The target is a DUF1934 family protein from Savagea. Its binding site spans several strands and adjoining loops, mixing hydrophobic and polar side chains.

Target sequence: MEQAIQLKIRSLIQHPGHEPMIEYQKVAGTLFKKARSTYIRYDDRMSGEVIQTTLKVSERELVIFRKGAVTMKLPLTIGLRRAATYSNNGMNMQLESEAERLLVRREEDQYSIDVTYHLYANEDKLGTYELALTYTEATK

The starting design, a 76-residue minibinder: MESLIDKYKVKYNGVDEASLESILKKILKKFKKYKKDSKILSIYYDEKSKIATLFVRRKDGKIKVFIYYKGKLMFI

In silico complex, binder last:
Amino acid sequence: MEQAIQLKIRSLIQHPGHEPMIEYQKVAGTLFKKARSTYIRYDDRMSGEVIQTTLKVSERELVIFRKGAVTMKLPLTIGLRRAATYSNNGMNMQLESEAERLLVRREEDQYSIDVTYHLYANEDKLGTYELALTYTEATK
Amino acid sequence: MESLIDKYKVKYNGVDEASLESILKKILKKFKKYKKDSKILSIYYDEKSKIATLFVRRKDGKIKVFIYYKGKLMFI
């Protein structure tokens, strides 16, 4: 089952040597439920290029897929470093991703997803990221 | 002629200025394709991890972060 949704997104980015950055966006997206997973897809335009982002939400796991100017797969599990991939114009990198916090909440027709995660290249931490999404299921 | 360190207000540790200038030239070469619609505000470099982080202002006024590591430039 597929439906249109409106997403409110807050992104926090924390890197060494810089103050934390917060960005907000409102964007139309698609919600699709299959078996025990919920998929949320939207076009992320914060990079100045269009990157299709898909969130696969399941019971204790969030996988972030990005496709476009970058291609990424970030599996996020609390307390567990997982193999992740990054590609940009034919440049490939093996990364690791680990969730610090993952909250999925529902109140009536309002849903929220809040994840805080880290990215690593080998043993070096690249940064800490927070992604918070809220949406209401569209009514017809 | 302004050094790259001064021009980009580079914060750094664990490396001398001559070596850092060489590293910065490599980073800027990789960043060249974004220069048309982006301006680097500041750079942070850590020699222990060899990671450089670039704070970049986009045409729309938003700030994005680029990461340079092992000759590769990424944005998340």
């Amino acid at each position: 089952m597929e439906q249109a949704i409106q997403l409110k997104i807050r992104s926090l980015i924390q890197h060494p040597g810089h103050e934390p950055m917060i960005e907000y966006q409102k964007v139309a997206g698609t919600l699709f439920k299959k078996a025990r997973s919920t998929y949320i897809r939207y076009d992320d335009r914060m990079s100045g290029e269009v990157i299709q982002t898909t969130l696969k939400v399941s019971e204790r796991e969030l996988v972030i897929f990005r496709k476009g100017a970058v291609t990424m797969k970030l599996p996020l599990t609390i307390g567990l470093r997982r193999a992740a991939t990054y590609s940009n114009n034919g440049m490939n990198m093996q990364l690791e991703s680990e969730a610090e916090r993952l909250l999925v909440r529902r109140e009536e027709d309002q849903y929220s997803i809040d994840v805080t995660y880290h990215l690593y290249a080998n043993e070096d931490k690249l940064g800490t990221y927070e992604l918070a999404l809220t949406y209401t299921e569209a009514t017809k | 002629m302004e050094s790259l360190i001064d021009k980009y207000k580079v914060k750094y540790n664990g490396v001398d200025e001559a070596s850092l200038e060489s590293i910065l030239k490599k980073i800027l070469k990789k960043f060249k394709k974004y220069k048309k619609d982006s301006k680097i505000l500041s750079i942070y470099y850590d020699e222990k991890s060899k990671i450089a982080t670039l704070f970049v202002r986009r045409k729309d006024g938003k700030i994005k972060v680029f990461i340079y590591y092992k000759g590769k430039l990424m944005f998340i």

All structures and outcomes here come from computational prediction, and real binding may differ. Each round mutates the incumbent, the best binder so far, and is judged against it.

## Round 1

Q: Binder Lys62, on strand 4, only grazes target Glu23. What does p.Lys62Leu do?

A: It is predicted to impair binding. Leucine rests against target Gln25, but binder Val65 loses contact with target Met21, possibly a poor trade.

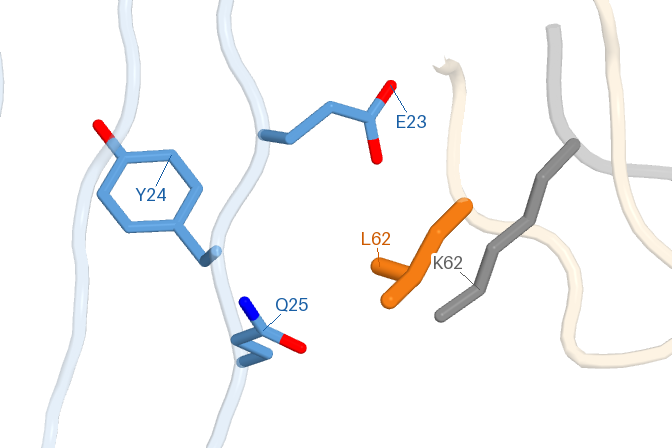
The p.Lys62Leu site, with the old side chain gray, the new one orange, and target Glu23, Tyr24 and Gln25 blue. Throughout, dashed lines are the polar contacts of just the one model drawn; some don't hold up in repeat predictions, and the text doesn't count them.

## Round 2

Q: Binder Ile63, on strand 4, lies against target Met21. How does p.Ile63Lys fare?

A: This design is predicted to bind better and becomes the incumbent. Lysine keeps the contact, probably through its hydrocarbon stem, and binder Arg58 gains target Ser47. These small changes do not clearly explain the gain.

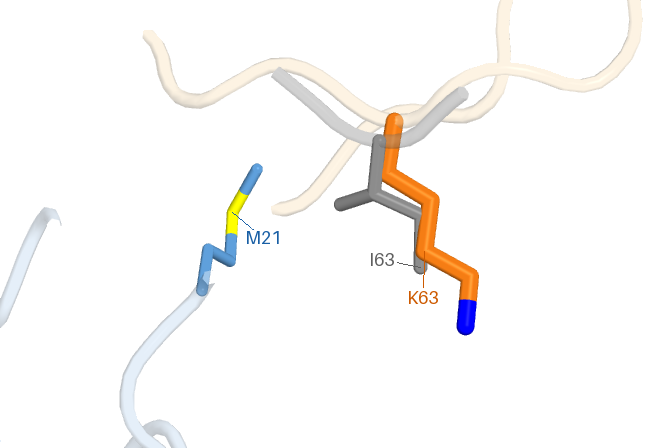
The p.Ile63Lys site beside target Met21.

## Round 3

Q: Binder Lys64 hydrogen-bonds to target Ser47's backbone, while binder Phe75, in the terminal loop, touches target Ser47, Val70 and Tyr86. What follows from p.Lys64Val/p.Phe75Ser?

A: The pair is predicted to impair binding severely. Valine merely brushes target Met21, and serine keeps only a backbone hydrogen bond to target Tyr86. Lost packing or lost hydrogen bonding could be responsible.

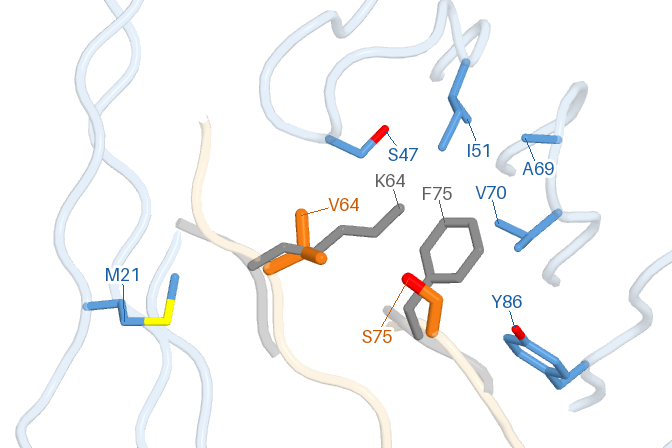
The p.Lys64Val/p.Phe75Ser sites with target Met21, Ser47, Val70 and Tyr86.

## Round 4

Q: Binder Thr53, on strand 3, touches target His15 and hydrogen-bonds to target Pro16 and His18. What does p.Thr53Ser change?

A: The variant is predicted to bind worse. Serine still bonds to His18 but leaves His15 and Pro16, suggesting that threonine's methyl group helps seat this target loop.

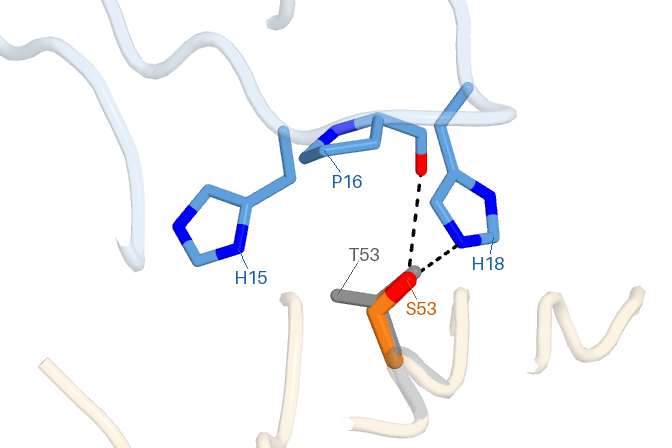
The p.Thr53Ser site with target His15, Pro16 and His18.

## Round 5

Q: Binder Phe55, on strand 3, meets target His18 and Met21; the binder's terminal Ile76 nestles among target Met72, Tyr86, Leu119 and Tyr129. What about p.Phe55Val/p.Ile76Phe?

A: The pair is predicted to improve binding and is carried forward. Valine keeps only His18, while phenylalanine retains isoleucine's partners and adds target Leu95. Fuller occupation of this hydrophobic pocket is a plausible reason, though neither mutation is tested alone.

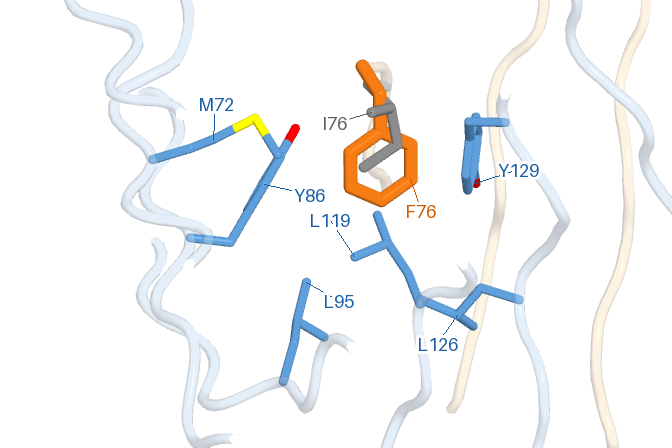
The p.Ile76Phe site with target Met72, Tyr86, Leu95, Leu119 and Tyr129.

## Round 6

Q: Binder Thr53 touches target His15 and His18, and binder Lys64 bonds to target Ser47. How does p.Thr53Ser/p.Lys64Val compare?

A: It is predicted to bind worse. Serine bonds to target Pro16 and His18 but loses threonine's packing; valine touches Ser47 without a hydrogen bond. Round 4 suggests that serine contributes to the decline.

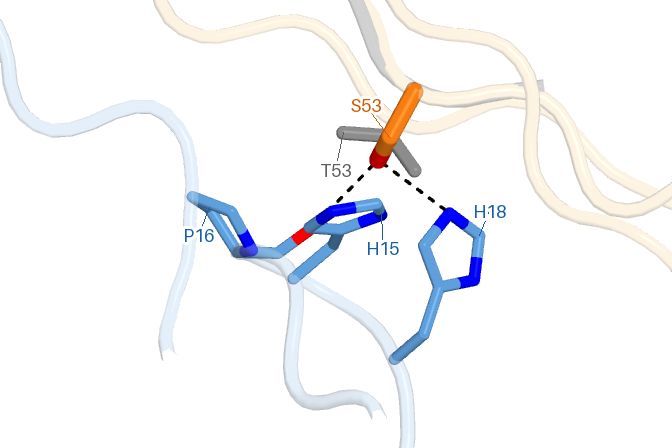
The p.Thr53Ser site beside target His15, Pro16 and His18.

## Round 7

Q: Binder Thr53 meets target His15 and His18. Binder Lys72, on strand 5, lies along target Met91 and Met93 and bonds to target Asn92's backbone. What does p.Thr53Ile/p.Lys72Leu do?

A: The combination is predicted to impair binding. Both replacements keep the packing, and leucine adds target Tyr86, but the hydrogen bonds to His18 and Asn92 disappear. Hydrophobic contact apparently does not compensate.

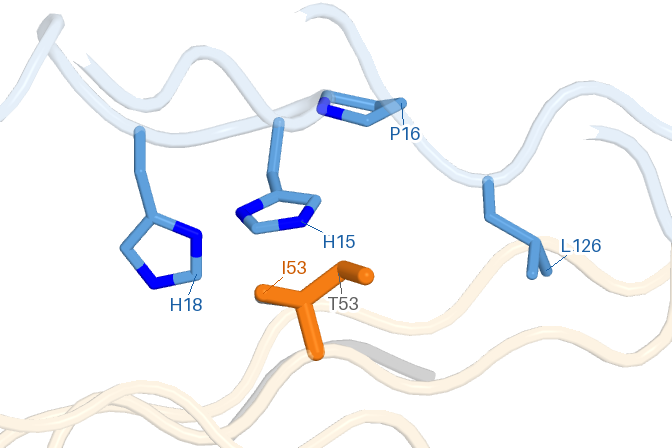
The p.Thr53Ile site with target His15, Pro16, His18 and Leu126.

## Round 8

Q: Binder Arg58, on strand 3, bonds to target Met46's backbone and touches target Ser47 and Gly48. What happens with p.Arg58Ser?

A: The design is predicted to bind worse. Serine makes no lasting target contact, probably because it is too short to reach that loop.

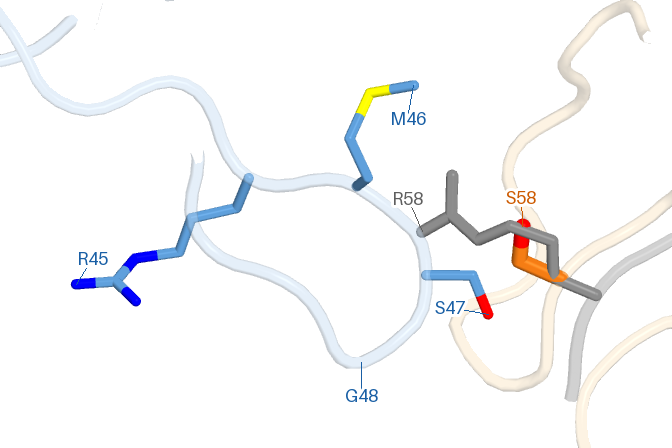
The p.Arg58Ser site with target Met46, Ser47 and Gly48.

## Round 9

Q: Binder Phe75 rests on target Ser47, Ala69 and Val70. How does p.Phe75Ile fare?

A: It is predicted to bind far worse. Isoleucine keeps the backbone bond to target Tyr86 but loses all three packing partners. Hydrophobicity without the ring's reach seems insufficient.

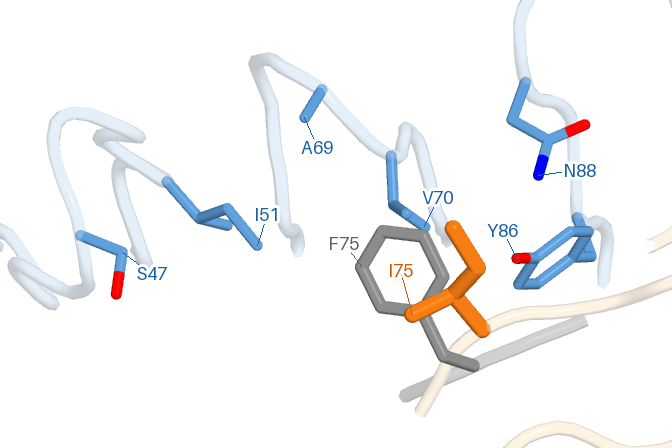
The p.Phe75Ile site with target Ser47, Ala69, Val70 and Tyr86.

## Round 10

Q: Binder Phe76 sits among target Met72, Tyr86, Leu95, Leu119 and Tyr129. What is the effect of p.Phe76His?

A: The mutation is predicted to impair binding. Histidine retains a backbone bond to target Arg66 but packs against only Met72 and Tyr129. Its smaller, more polar ring probably suits the oily pocket less well.

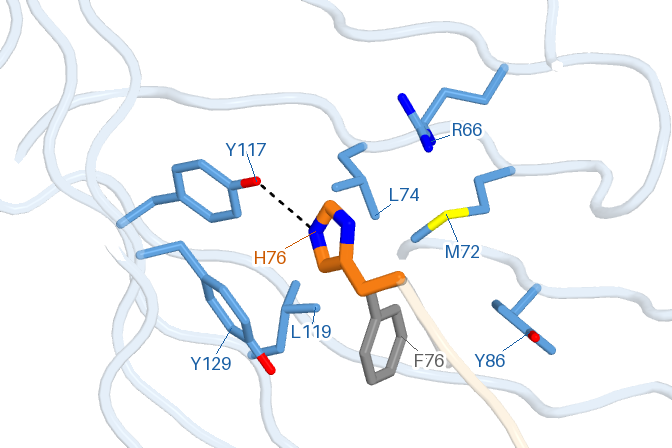
The p.Phe76His site with target Arg66, Met72, Tyr86, Leu119 and Tyr129.

## Round 11

Q: Binder Phe75 covers target Ser47, Ala69 and Val70. What does p.Phe75Arg bring?

A: The variant is predicted to bind much worse. Arginine forms a salt bridge with target Glu49, but that apparently cannot repay the lost ring packing.

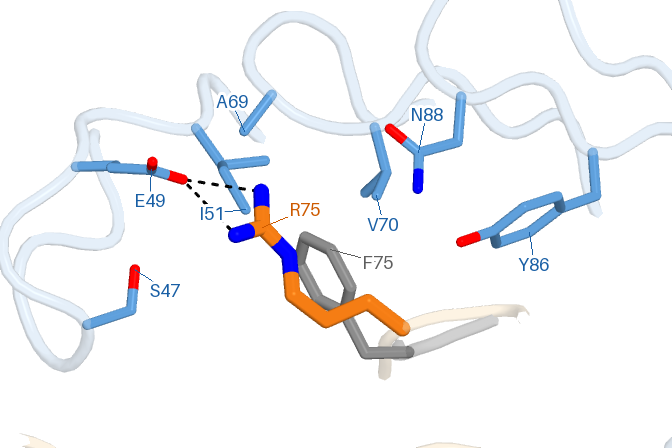
The p.Phe75Arg site with target Ser47, Glu49, Ala69 and Val70.

## Round 12

Q: Binder Lys72 contacts target Met91, Asn92 and Met93. What does p.Lys72Leu do alone?

A: It is predicted to impair binding. Leucine keeps both methionines but cannot bond to Asn92's backbone. Lysine likely fits because its stem packs while its tip donates a hydrogen bond.

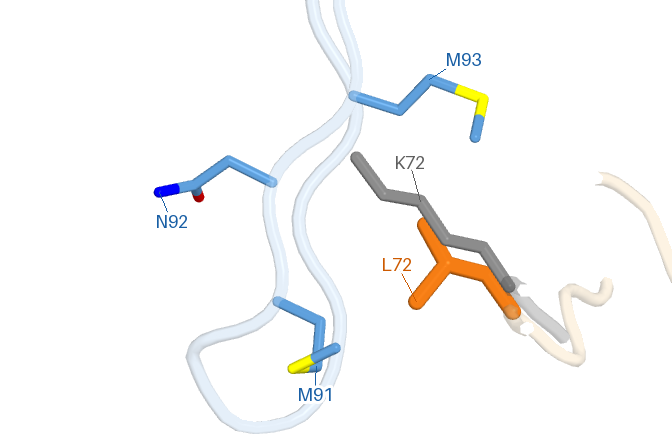
The p.Lys72Leu site with target Met91, Asn92 and Met93.

## Round 13

Q: On binder strand 4, Lys62 grazes target Glu23, while Tyr69 touches target Met93 and hydrogen-bonds to target Ala121, Asn122 and Asp124. What follows from p.Lys62Asn/p.Tyr69Asn?

A: Together they are predicted to impair binding greatly. Binder Asn62 has no stable partner, and Asn69 only skims the target. Losing tyrosine's network is the likelier cause, although the mutations are not separated.

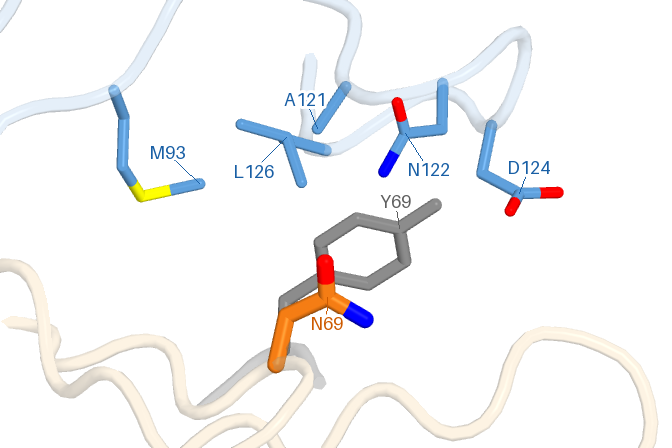
The p.Tyr69Asn site with target Met93, Ala121, Asn122 and Asp124.

## Round 14

Q: Binder Phe75 leans on target Ser47, Ala69 and Val70. How does p.Phe75Gly compare?

A: This design is predicted to bind far worse. Glycine keeps only the backbone bond to target Tyr86, and binder Phe76 loses target Arg66 and Leu95. The ring may therefore also help position its neighbor.

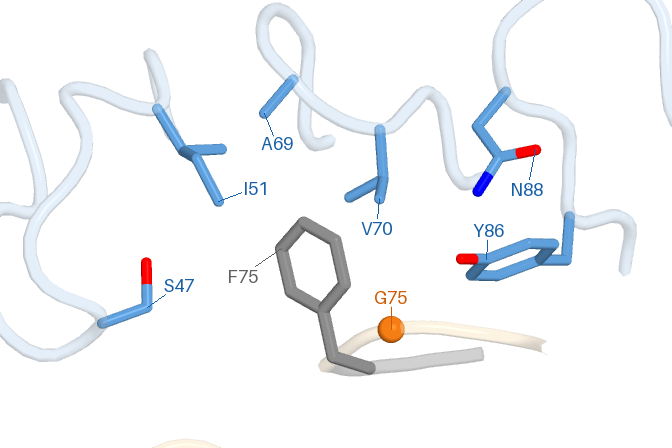
The p.Phe75Gly site with target Ser47, Ala69, Val70 and Tyr86.

## Round 15

Q: Binder Lys33, on helix 2, brushes target Asn89. What does p.Lys33Glu do?

A: Predicted binding is about the same, so the incumbent stays. Glutamate has no consistent target contact, and the position is probably too peripheral for charge reversal to matter.

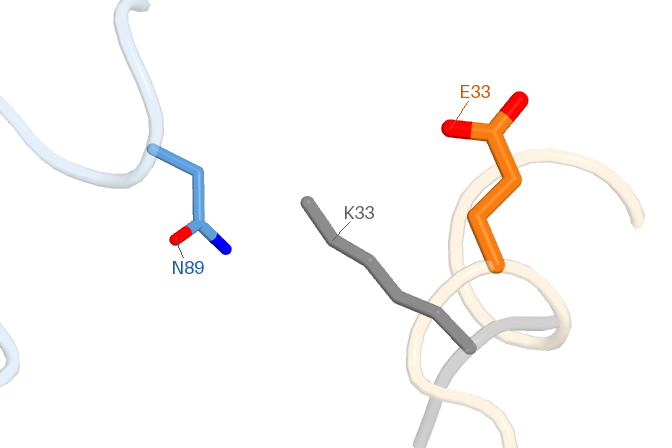
The p.Lys33Glu site with target Asn89.

## Round 16

Q: Binder Tyr34, on helix 2, grazes target Asn88 and Asn89; binder Phe75 meets target Ser47, Ala69 and Val70. What about p.Tyr34Thr/p.Phe75Asn?

A: The double mutant is predicted to bind much worse. Threonine holds no target contact, and asparagine adds a hydrogen bond to target Tyr86 but loses the packing. Earlier rounds point to the missing Phe75 ring as the likely cause.

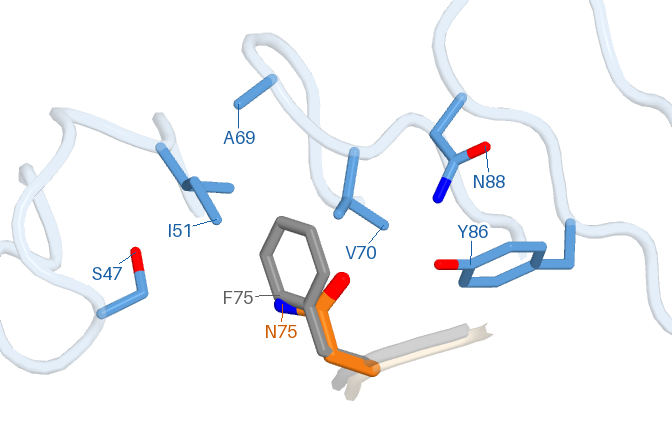
The p.Phe75Asn site with target Ser47, Ala69, Val70 and Tyr86.

## Round 17

Q: Binder Val65, on strand 4, touches target His15 and Met21. What happens with p.Val65Ala?

A: The mutation is predicted to improve binding and joins the incumbent. Alanine keeps only Met21, but binder Ser42 and Thr53 gain hydrogen bonds to target His18, and binder Ile67 reaches target Leu126. Less bulk may let the target loop settle.

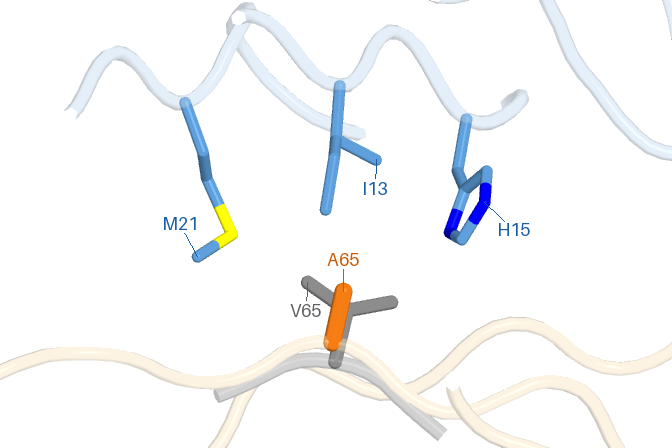
The p.Val65Ala site with target Ile13, His15 and Met21.

## Round 18

Q: Binder Phe76 contacts target Met72, Tyr86, Leu95, Leu119 and Tyr129. How does p.Phe76Met fare?

A: It is predicted to bind about equally well and is not adopted. Methionine keeps all these partners except Leu95, suggesting that a flexible hydrophobic chain can also fill the pocket.

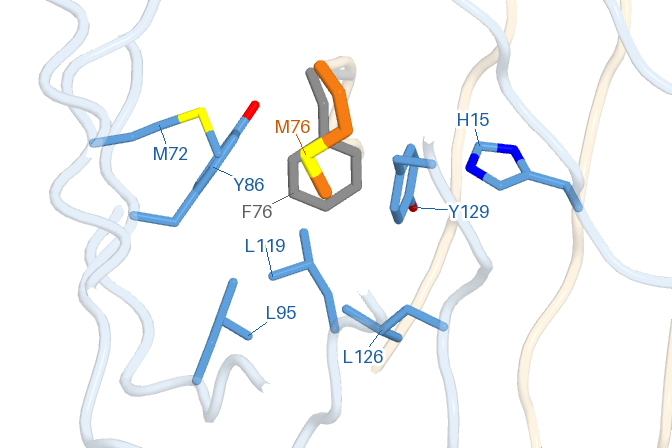
The p.Phe76Met site with target Met72, Tyr86, Leu95, Leu119 and Tyr129.

## The design and its lessons

The best design carries p.Phe55Val/p.Ile63Lys/p.Val65Ala/p.Ile76Phe. It is predicted to bind far better than the start, with a confidently modelled interface.

Final sequence: MESLIDKYKVKYNGVDEASLESILKKILKKFKKYKKDSKILSIYYDEKSKIATLVVRRKDGKKKAFIYYKGKLMFF

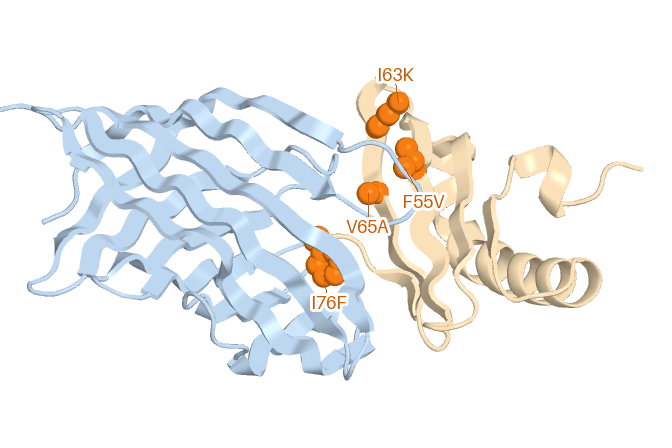
The final complex, with the target pale blue, the binder pale orange and the mutated side chains as orange spheres.

The predictions favor two hydrophobic anchors at the binder's end: phenylalanine at 75, over target Ser47, Ala69 and Val70, and phenylalanine or methionine at 76, in the pocket around target Met72 and Tyr129.

Around them, the favored binder residues combine packing or reach with hydrogen bonding: Thr53 at the target's His15–His18 loop, Arg58 at target Met46, and Lys72 at target Met91–Met93. Binder Tyr69 and Lys64 probably belong here too, though they change only in paired mutations. Alanine is preferred to valine at binder position 65, and lysine to isoleucine at 63.

Above all, the predictions argue against replacing binder Phe75, even for a new salt bridge or hydrogen bond. They also disfavor a polar ring at 76, serine at 53 or 58, and leucine at 62 or 72.